Biochemist: The target is 4-hydroxy-4-methyl-2-oxoglutarate aldolase from a Gammaproteobacteria bacterium: MIKRFSTPDISDKYSDSLAINIQFRSYGKKDYFCGQVKTVQCPNDNSKVKEILSQDGSGKVLLVDGNGSSKVALLGDMIAKQAIENSWEGVIINGCVRDVEILKDLPLGIFAIGSCPVRSKKENKGTLGQPVEIGSILVDEGFWVYADESGVLVSKTKLETS

The starting antibody Fv, numbered sequentially along each chain, is: VH: QVQLQQSGPELVRPGVSVKISCKGSGYTFTKFNIHWVKQSHAKSLEWIGVFLIEVNFANYNQKFKGRATMTVDKSSSTAYMELARLTSEDSAIYYCARPKDKKGNRWLLHYWGQGTSVTVSS VL: DIVLTQSPASLAVSLGQRATISCRASESLLYDGKNKLNWFQQKPGQPPKLLISAASNLESGVPARFIGSGSGTDFSLNIHPVEEDDTAMYFCQQTYKKPLTFGGGTKLEIK

Predicted complex (target, then binder):
């Protein structure tokens, strides 16, 4: 269970925390969440997003570098429900989602740059577990992310948020 | 005391369907997932799937997809699993199971129903 | 699907001695520093009972004489000392990848 935190307060307290310079929108019912980073890089193909979200995600946040594309959705209601099945704290997507009227009621953190009704391809493209560059910040697995309505902060280590 | 009470034994002919019930008591039924598991006499246990009651979502083992249908009646705290087009290979004991935790490790099947025997014979 | 191969299929052990049951996975079950391998005990006419999670974590209420070990693809369940109450089938189970799969089982008898 995650205690409420404030990314502005974290930013003020921890000068080493870095803000992801992307204007995310909140699509899930949880509008604040944090966890240890897992990564995907994918090019309009959500095969790797589906694959990793089918694994145990307790205490984890998936960071998806979809290269800012608005051409397809990288996550819809079915994959979001699979993430809930596997206890993911949330998903942060440099890309788009769909089924937003369903996503808003799901007990999952879902940040994305926008929505798109078009389904992505399933051609097994993309990479898992490699560092991703998102918002001009290089983020590696094992880093920590903190997300709320003010934005997303990244830290190499777990932060005290009380 | 968590309990999962399953419906009684079924003797059916090939080609028909069977619907097994699993009534949960002693906990908040809608807060936990329900799994279904098959055990044949000659074979190991087989996972049929999981139903996420809170978000009304079913995830099936591909082997059973299209034949198994998992549903829930929230008002009676009862889960159902229907298996269609039965053959003699479907003769088994079928279990419902609930994980230990609401959010954490939802794959640790700690609570089990007593099992429902299904016999398919001509 | 991940195949779990248990050995032996059955064994008979004298009261007070050690029983060893092996489980080998067709691929590594190690995920994020944890082995996604569980052990179940099943007595005749009863549903399975979870004994051990994450290869070595003893579940609440399970006697300390049940010891799980191993990592990656090779796992074992040790019971020492074996007691009368241990007559049962034992199954390993993986939760690394869906569908969840079980080993074929090992029958333990007290001779």
């Amino acid at each position: 269970m995650i205690k409420r935190f404030s990314t502005p307060d974290i930013s003020d307290k921890y000068s080493d925390s870095l803000a992801i310079n992307i204007q995310f929108r909140s699509y899930g019912k949880k509008d604040y969440f944090c966890g240890q980073v897992k990564t995907v890089q994918c090019p309009n193909d959500n095969s790797k997003v589906k694959e990793i979200l089918s694994q145990d995600g307790s205490g984890k946040v998936l960071l998806v570098d979809g290269n800012g594309s608005s051409k397809v959705a990288l996550l819809g209601d079915m994959i979001a429900k699979q993430a809930i099945e596997n206890s993911w704290e949330g998903v942060i997507i440099n890309g788009c989602v769909r089924d937003v009227e369903i996503l808003k009621d799901l007990p999952l953190g879902i940040f994305a740059i926008g929505s798109c009704p078009v389904r992505s391809k399933k051609e097994n493209k993309g990479t898992l577990g490699q560092p991703v560059e998102i918002g001009s910040i290089l983020v590696d697995e094992g880093f920590w992310v903190y997300a709320d309505e003010s934005g997303v902060l990244v830290s190499k280590t777990k932060l005290e948020t009380s | 005391q968590v309990q999962l009470q399953q419906s009684g034994p079924e003797l059916v002919r090939p080609g028909v369907s069977v619907k097994i019930s699993c009534k949960g008591s002693g906990y908040t039924f809608t807060k936990f997932n329900i799994h279904w598991v098959k055990q044949s006499h000659a074979k190991s246990l087989e996972w049929i799937g999981v139903f996420l009651i809170e978000v009304n979502f079913a995830n099936y083992n591909q082997k059973f997809k299209g034949r198994a249908t998992m549903t829930v009646d929230k008002s009676s705290s009862t889960a159902y699993m229907e298996l269609a087009r039965l053959t003699s290979e479907d003769s088994a004991i079928y279990y419902c199971a609930r994980p230990k935790d609401k959010k954490g490790n939802r794959w640790l099947l700690h609570y089990w129903g007593q099992g429902t025997s299904v016999t398919v014979s001509s | 699907d991940i195949v779990l191969t248990q050995s032996p299929a059955s064994l008979a052990v004298s009261l007070g001695q050690r029983a060893t049951i092996s489980c080998r996975a067709s691929e590594s079950l190690l995920y994020d520093g944890k082995n996604k391998l569980n052990w179940f005990q099943q007595k005749p006419g009863q549903p399975p009972k979870l004994l051990i999670s994450a290869a070595s974590n003893l579940e609440s209420g399970v006697p300390a004489r049940f010891i799980g070990s191993g990592s990656g693809t090779d796992f074992s369940l040790n019971i020492h000392p074996v007691e009368e109450d241990d007559t049962a089938m034992y199954f390993c189970q993986q939760t690394y990848k869906k569908p969840l799969t079980f080993g074929g089982g090992t029958k333990l008898e007290i001779k």

Structural biologist: All structures and binding effects here are inferred by computation, not observed experimentally.

Biochemist: Would heavy Val55 to Ile be a step backward for this binder?

Structural biologist: This CDR-H2 valine rests against target Leu106 and Pro107. The substitution is a predicted step forward and enters the parent sequence. Isoleucine keeps those contacts and reaches Lys81 and Ile84 on a target helix, while heavy Leu52 also meets Ile84. The extra carbon probably fills out a hydrophobic patch.

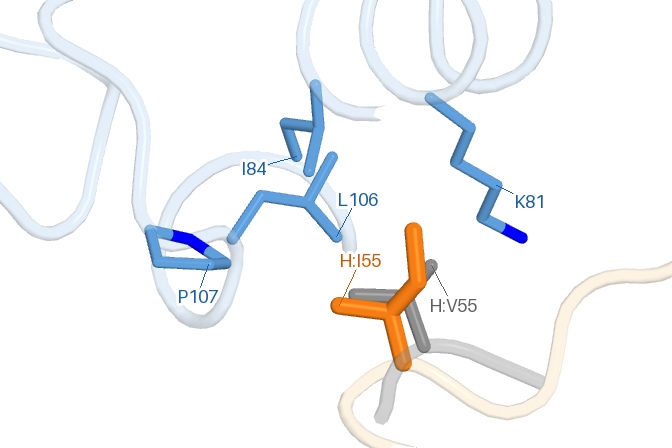
Heavy Val55 to Ile near target Lys81, Ile84, Leu106 and Pro107, with the old side chain gray, the new orange and target residues blue. Here and below, any dashes link polar atoms that lie close in one sampled model; the text follows the consensus of the predictions, so the two can differ.

Biochemist: Would heavy Trp107 to Tyr with light Lys98 to Tyr mature affinity?

Structural biologist: Both, from CDR-H3 and CDR-L3, lie against target Glu85. The lysine also salt-bridges to it and hydrogen-bonds to target Asn86 and the Ser54 backbone. Predicted affinity erodes, so the parent stays. Heavy Tyr107 hydrogen-bonds to Asn86 and light Tyr98 to Glu85, but the salt bridge is gone. That may matter, though the substitutions cannot be separated.

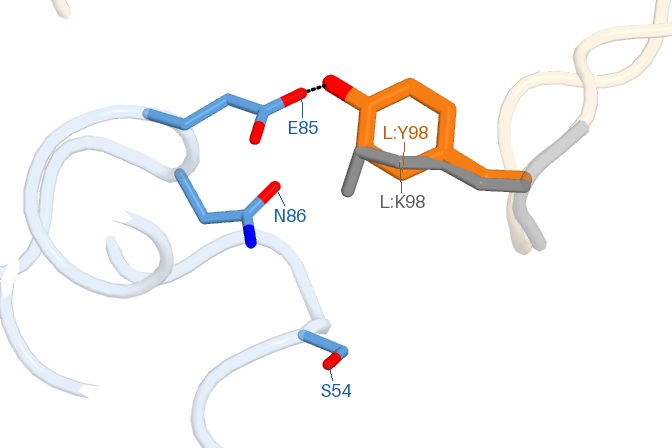
Light Lys98 to Tyr, with target Ser54, Glu85 and Asn86.

Biochemist: What happens to binding with heavy Leu52 to Trp and light Tyr31 to Gly?

Structural biologist: The CDR-H2 leucine contacts target Ile84 and Glu85. The CDR-L1 tyrosine covers target Gln55 and Asp56, hydrogen-bonding to the latter's backbone. Predicted binding drops sharply, and no reliable complex emerges. Tryptophan may crowd the helix, while glycine removes the ring entirely; either could be responsible.

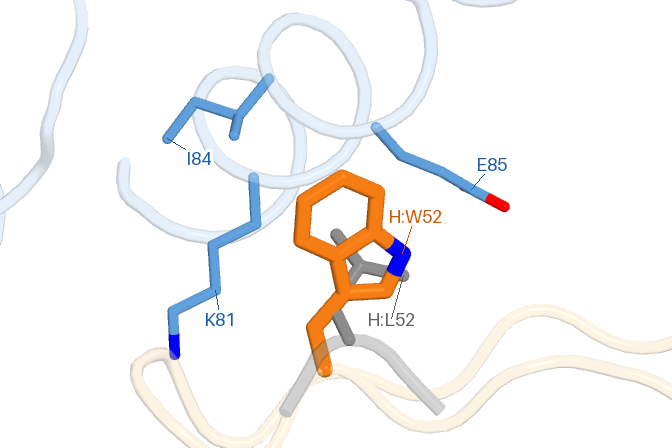
Heavy Leu52 to Trp, with target Lys81, Ile84 and Glu85.

Biochemist: Is light Tyr31 to Asn likely to gain or lose affinity?

Structural biologist: This replaces the same ring over target Gln55 and Asp56, now on its own. It is predicted to lose affinity. Asparagine only grazes Asp56, and light Tyr96 loses its backbone hydrogen bond to Gln55. The smaller side chain apparently cannot cover this loop.

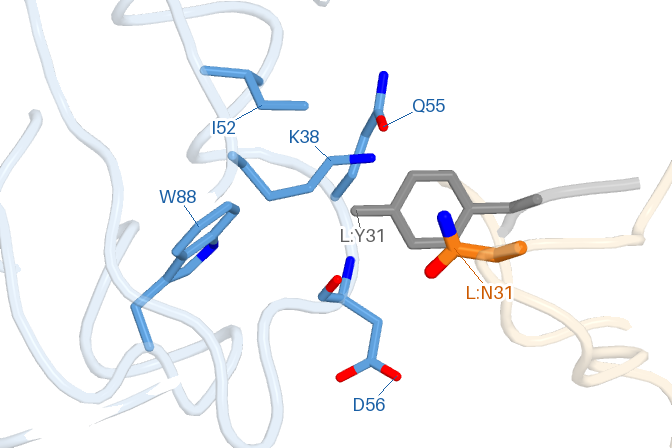
Light Tyr31 to Asn, with target residues including Gln55, Asp56 and Trp88.

Biochemist: Would heavy Glu54 to Met with heavy Lys103 to Tyr be a step backward?

Structural biologist: Glu54 in CDR-H2 just brushes target Pro107, while Lys103 in CDR-H3 salt-bridges to target Glu89. Yes, modelled binding worsens. Methionine remains peripheral, and tyrosine merely skims target Met1. Losing the charge pair is a plausible cause, but is not isolated here.

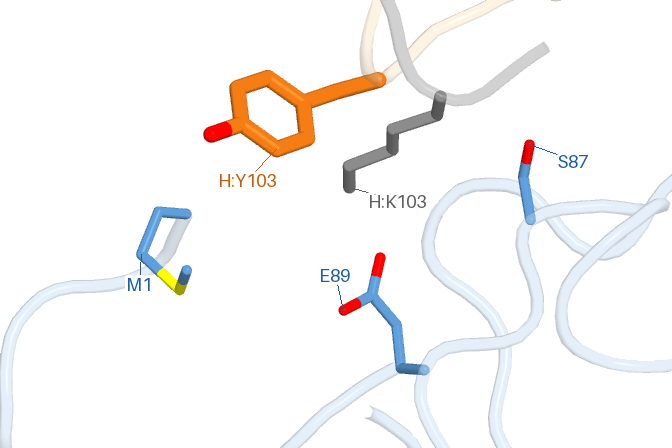
Heavy Lys103 to Tyr, with target Met1, Ser87 and Glu89.

Biochemist: Would heavy Leu52 to Pro with light Tyr31 to Pro count as affinity maturation?

Structural biologist: The leucine sits on target Ile84 and Glu85, the tyrosine on target Gln55 and Asp56. No, predicted affinity erodes severely, and the binder cannot be placed with confidence. Proline restricts the backbone and lacks an amide hydrogen, so either loop might distort as well as lose contacts.

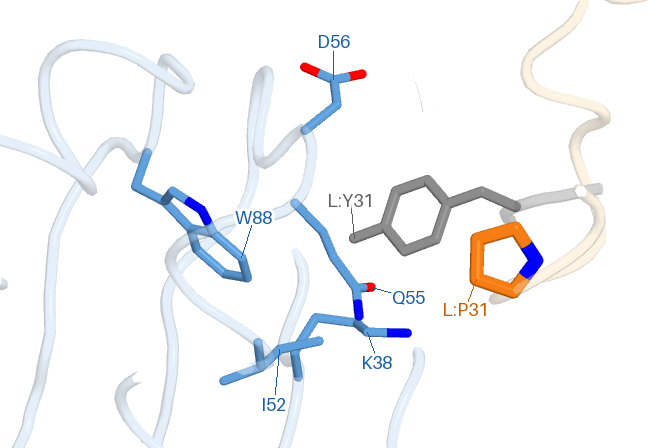
Light Tyr31 to Pro, with target residues including Gln55 and Asp56.

Biochemist: If light Tyr31 goes to Gly and light Lys98 to Gln, what happens?

Structural biologist: The tyrosine covers target Gln55 and Asp56; the lysine engages target Ser54, Glu85 and Asn86. Binding is expected to decrease greatly, and the docking becomes uncertain. Removing both a ring and a positive charge may leave the light chain too little grip.

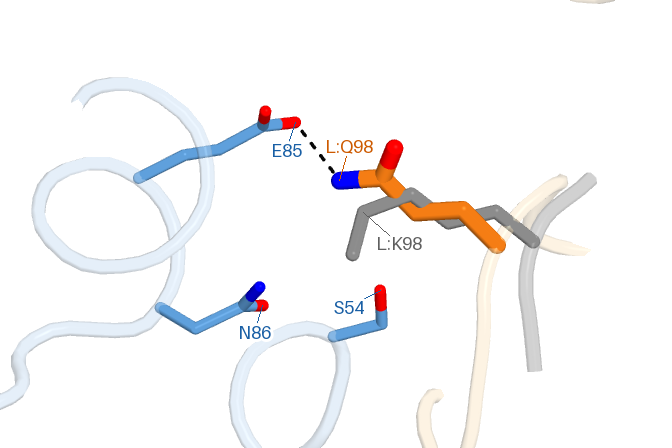
Light Lys98 to Gln, with target Ser54, Glu85 and Asn86.

Biochemist: Assess the candidate with heavy Leu52 to Phe and heavy Lys103 to Asp.

Structural biologist: Leu52 meets the target helix at Ile84 and Glu85, and Lys103 pairs with target Glu89. A large loss of affinity is predicted, with no dependable binding geometry. Aspartate could repel Glu89 and phenylalanine could be too bulky, but their shares are unknown.

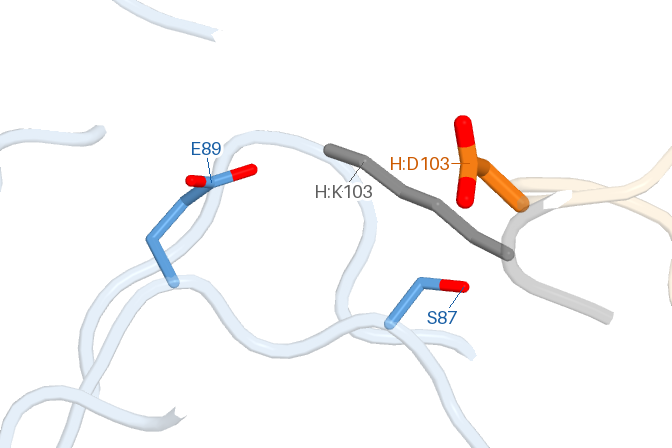
Heavy Lys103 to Asp, with target Ser87 and Glu89.

Biochemist: Would heavy Phe57 to Ile set this binder back?

Structural biologist: This CDR-H2 ring lies against target Met78 and Lys81. Yes, modelled binding worsens dramatically, leaving no trustworthy arrangement. Isoleucine is hydrophobic too, so shape probably matters: a flat ring can span the methionine and the lysine's carbon chain where a shorter, branched group may not.

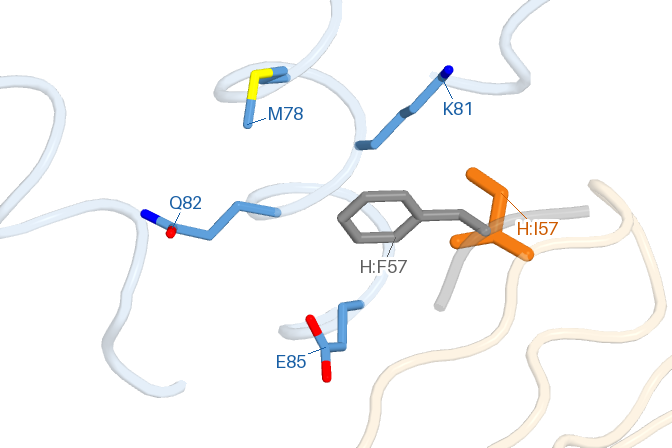
Heavy Phe57 to Ile, with target Met78, Lys81, Gln82 and Glu85.

Biochemist: Is heavy Asn105 to Arg an affinity-maturing substitution?

Structural biologist: This CDR-H3 asparagine has no persistent contact with the target. Predicted affinity stays flat, and the parent is retained. Arginine finds no steady partner either, which likely explains it, although heavy Gly104 gains a backbone hydrogen bond to target Ser58.

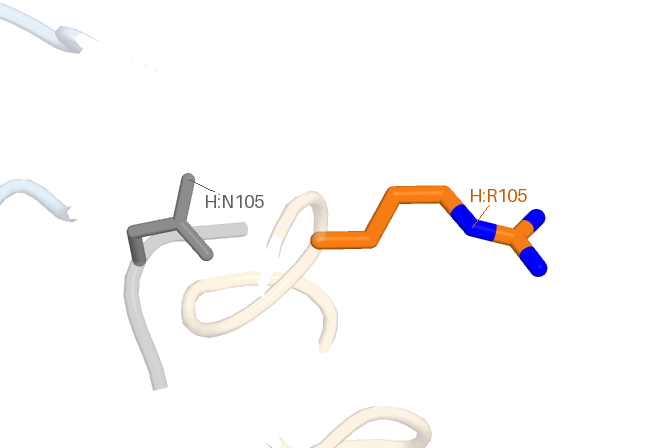
Heavy Asn105 to Arg, with the old binder overlaid on the new pose and no target residue near enough to draw.

Biochemist: What does light Tyr31 to Arg do to binding?

Structural biologist: The parent still has its ring against target Gln55 and Asp56. Predicted binding decreases. Arginine contacts Gln55 but makes no salt bridge with Asp56, and light Tyr96 loses its backbone hydrogen bond to Gln55. Together with the asparagine result, this suggests that neither polarity nor length replaces the ring.

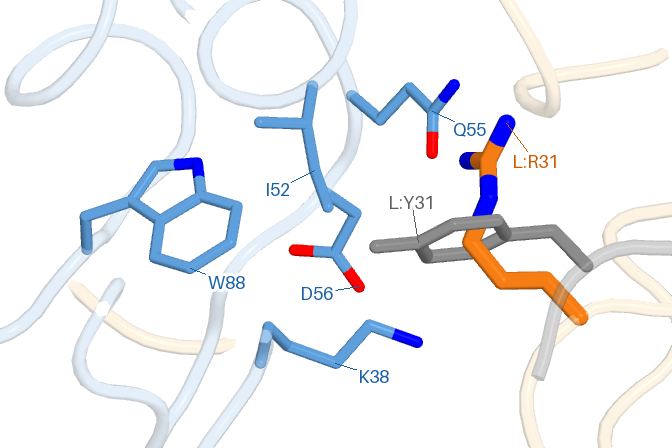
Light Tyr31 to Arg, with target residues including Lys38, Gln55 and Asp56.

Biochemist: Should heavy Asn59 to Thr gain or lose affinity?

Structural biologist: This CDR-H2 asparagine presses against target Glu85 and hydrogen-bonds to it. Likely neither; predicted affinity holds, and the parent keeps asparagine. Threonine gives up the close packing but preserves the hydrogen bond, which may be what counts.

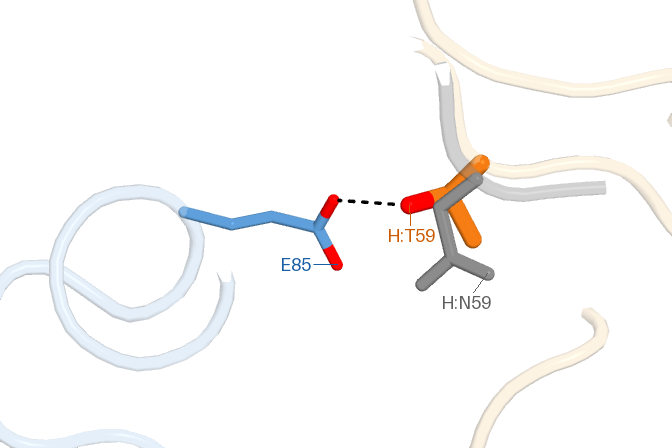
Heavy Asn59 to Thr, with target Glu85.

Biochemist: Would heavy Asn59 to Ile be a step backward?

Structural biologist: That replaces the same hydrogen-bond partner of target Glu85. Yes, predicted binding is far worse, with no convincing complex. Isoleucine branches like threonine but is larger and has no hydroxyl, so it probably leaves the carboxylate against a surface that cannot satisfy it.

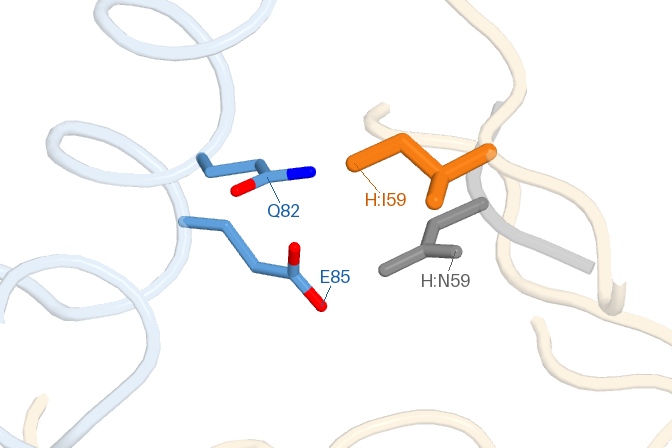
Heavy Asn59 to Ile, with target Gln82 and Glu85.

Biochemist: Would light Lys36 to Tyr mature affinity?

Structural biologist: This CDR-L1 lysine forms a salt bridge with target Asp56. Yes, predicted affinity improves, and this candidate becomes the parent sequence. Tyrosine both hydrogen-bonds to Asp56 and lies against it, and heavy Gly104 gains a backbone hydrogen bond to target Ser58. Light Tyr31 lets go of Asp56, and light Tyr96 loses its bond to target Gln55. A ring with a hydroxyl may offer more here than a flexible charge.

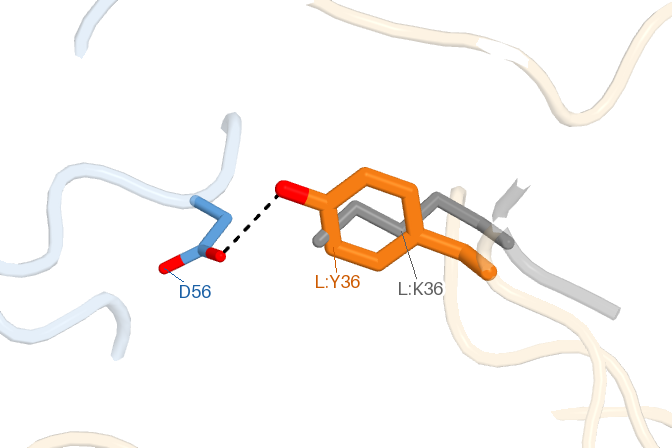
Light Lys36 to Tyr, with target Asp56.

Biochemist: What happens with heavy Lys103 to Arg?

Structural biologist: The lysine pairs with target Glu89, though it also sits near the like charge of target Lys30. Modelled binding stays put, as does the parent. Arginine only brushes target Met1 and Glu89, and heavy Leu52 loses contact with target Ile84. So this salt bridge seems dispensable, at least when the positive charge remains.

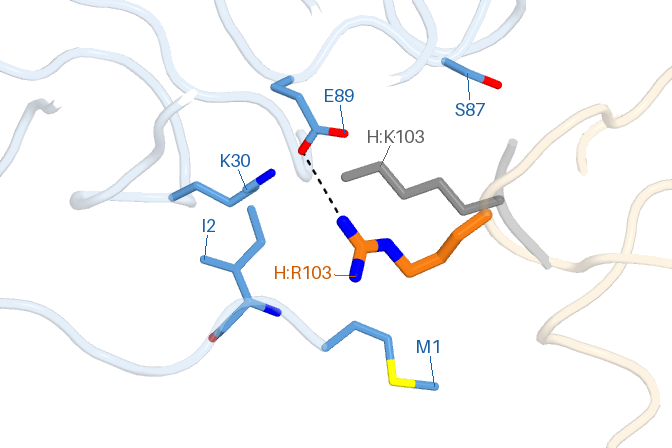
Heavy Lys103 to Arg, with target residues including Met1, Lys30 and Glu89.

Biochemist: Is heavy Asp101 to Arg with light Tyr96 to Asn likely to gain or lose affinity?

Structural biologist: Asp101 in CDR-H3 has no lasting target contact, and Tyr96 in CDR-L3 now only grazes target Gln55. A gain is predicted, and both enter the parent sequence. Neither new residue adds a contact. Instead, heavy Lys103 settles against target Ser87, heavy Arg106 against target Asp56, and light Lys98 against target Glu85. Heavy Gly104 and Arg106 lose their hydrogen bonds to target Ser58 and Ile84, respectively. The effect may be indirect; the contacts do not clearly explain it or single out either substitution.

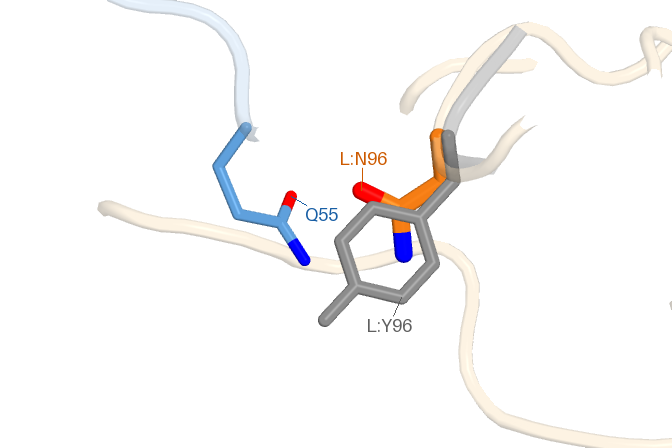
Light Tyr96 to Asn, with target Gln55.

Biochemist: Which design comes out best overall?

Structural biologist: That one, carrying heavy Ile55 and Arg101 with light Tyr36 and Asn96. It is predicted to bind far better than the start, with a confidently modelled interface. Its sequence is: VH: QVQLQQSGPELVRPGVSVKISCKGSGYTFTKFNIHWVKQSHAKSLEWIGVFLIEINFANYNQKFKGRATMTVDKSSSTAYMELARLTSEDSAIYYCARPKRKKGNRWLLHYWGQGTSVTVSS VL: DIVLTQSPASLAVSLGQRATISCRASESLLYDGKNYLNWFQQKPGQPPKLLISAASNLESGVPARFIGSGSGTDFSLNIHPVEEDDTAMYFCQQTNKKPLTFGGGTKLEIK

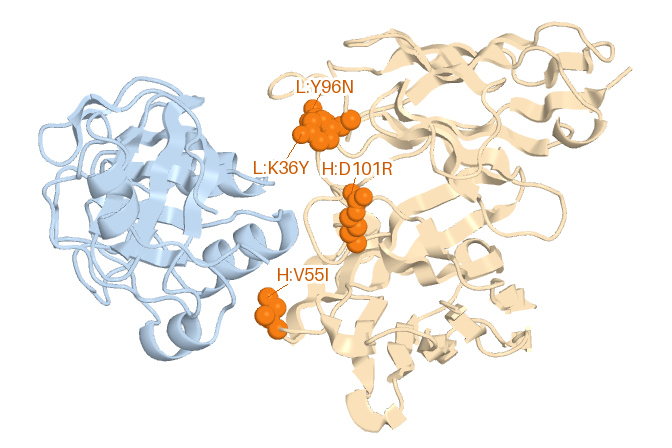
The whole final complex, with the target pale blue, the binder pale orange and side chains that differ from the start as orange spheres.

Biochemist: What does this target want from a binder?

Structural biologist: The predictions favor well-fitted hydrophobic side chains along the target's Met78, Lys81, Ile84, Leu106 and Pro107: isoleucine at heavy 55, phenylalanine at heavy 57 and the retained leucine at heavy 52. Target Glu85 is the hub, favoring a small hydrogen-bond donor, asparagine or threonine, at heavy 59, with heavy Trp107 and light Lys98 alongside.

On the target's Gln55 and Asp56 loop, they favor tyrosines at light 31 and 36. Light Asp32 pairs with target Lys38 and Lys60, and either lysine or arginine fits at heavy 103 near target Glu89.

They argue against isoleucine at heavy 57 or 59 and against giving up the ring at light 31. Aromatics or proline at heavy 52, tyrosine at heavy 107 and loss of the positive charge at heavy 103 or light 98 also look risky, though that evidence comes only from paired substitutions.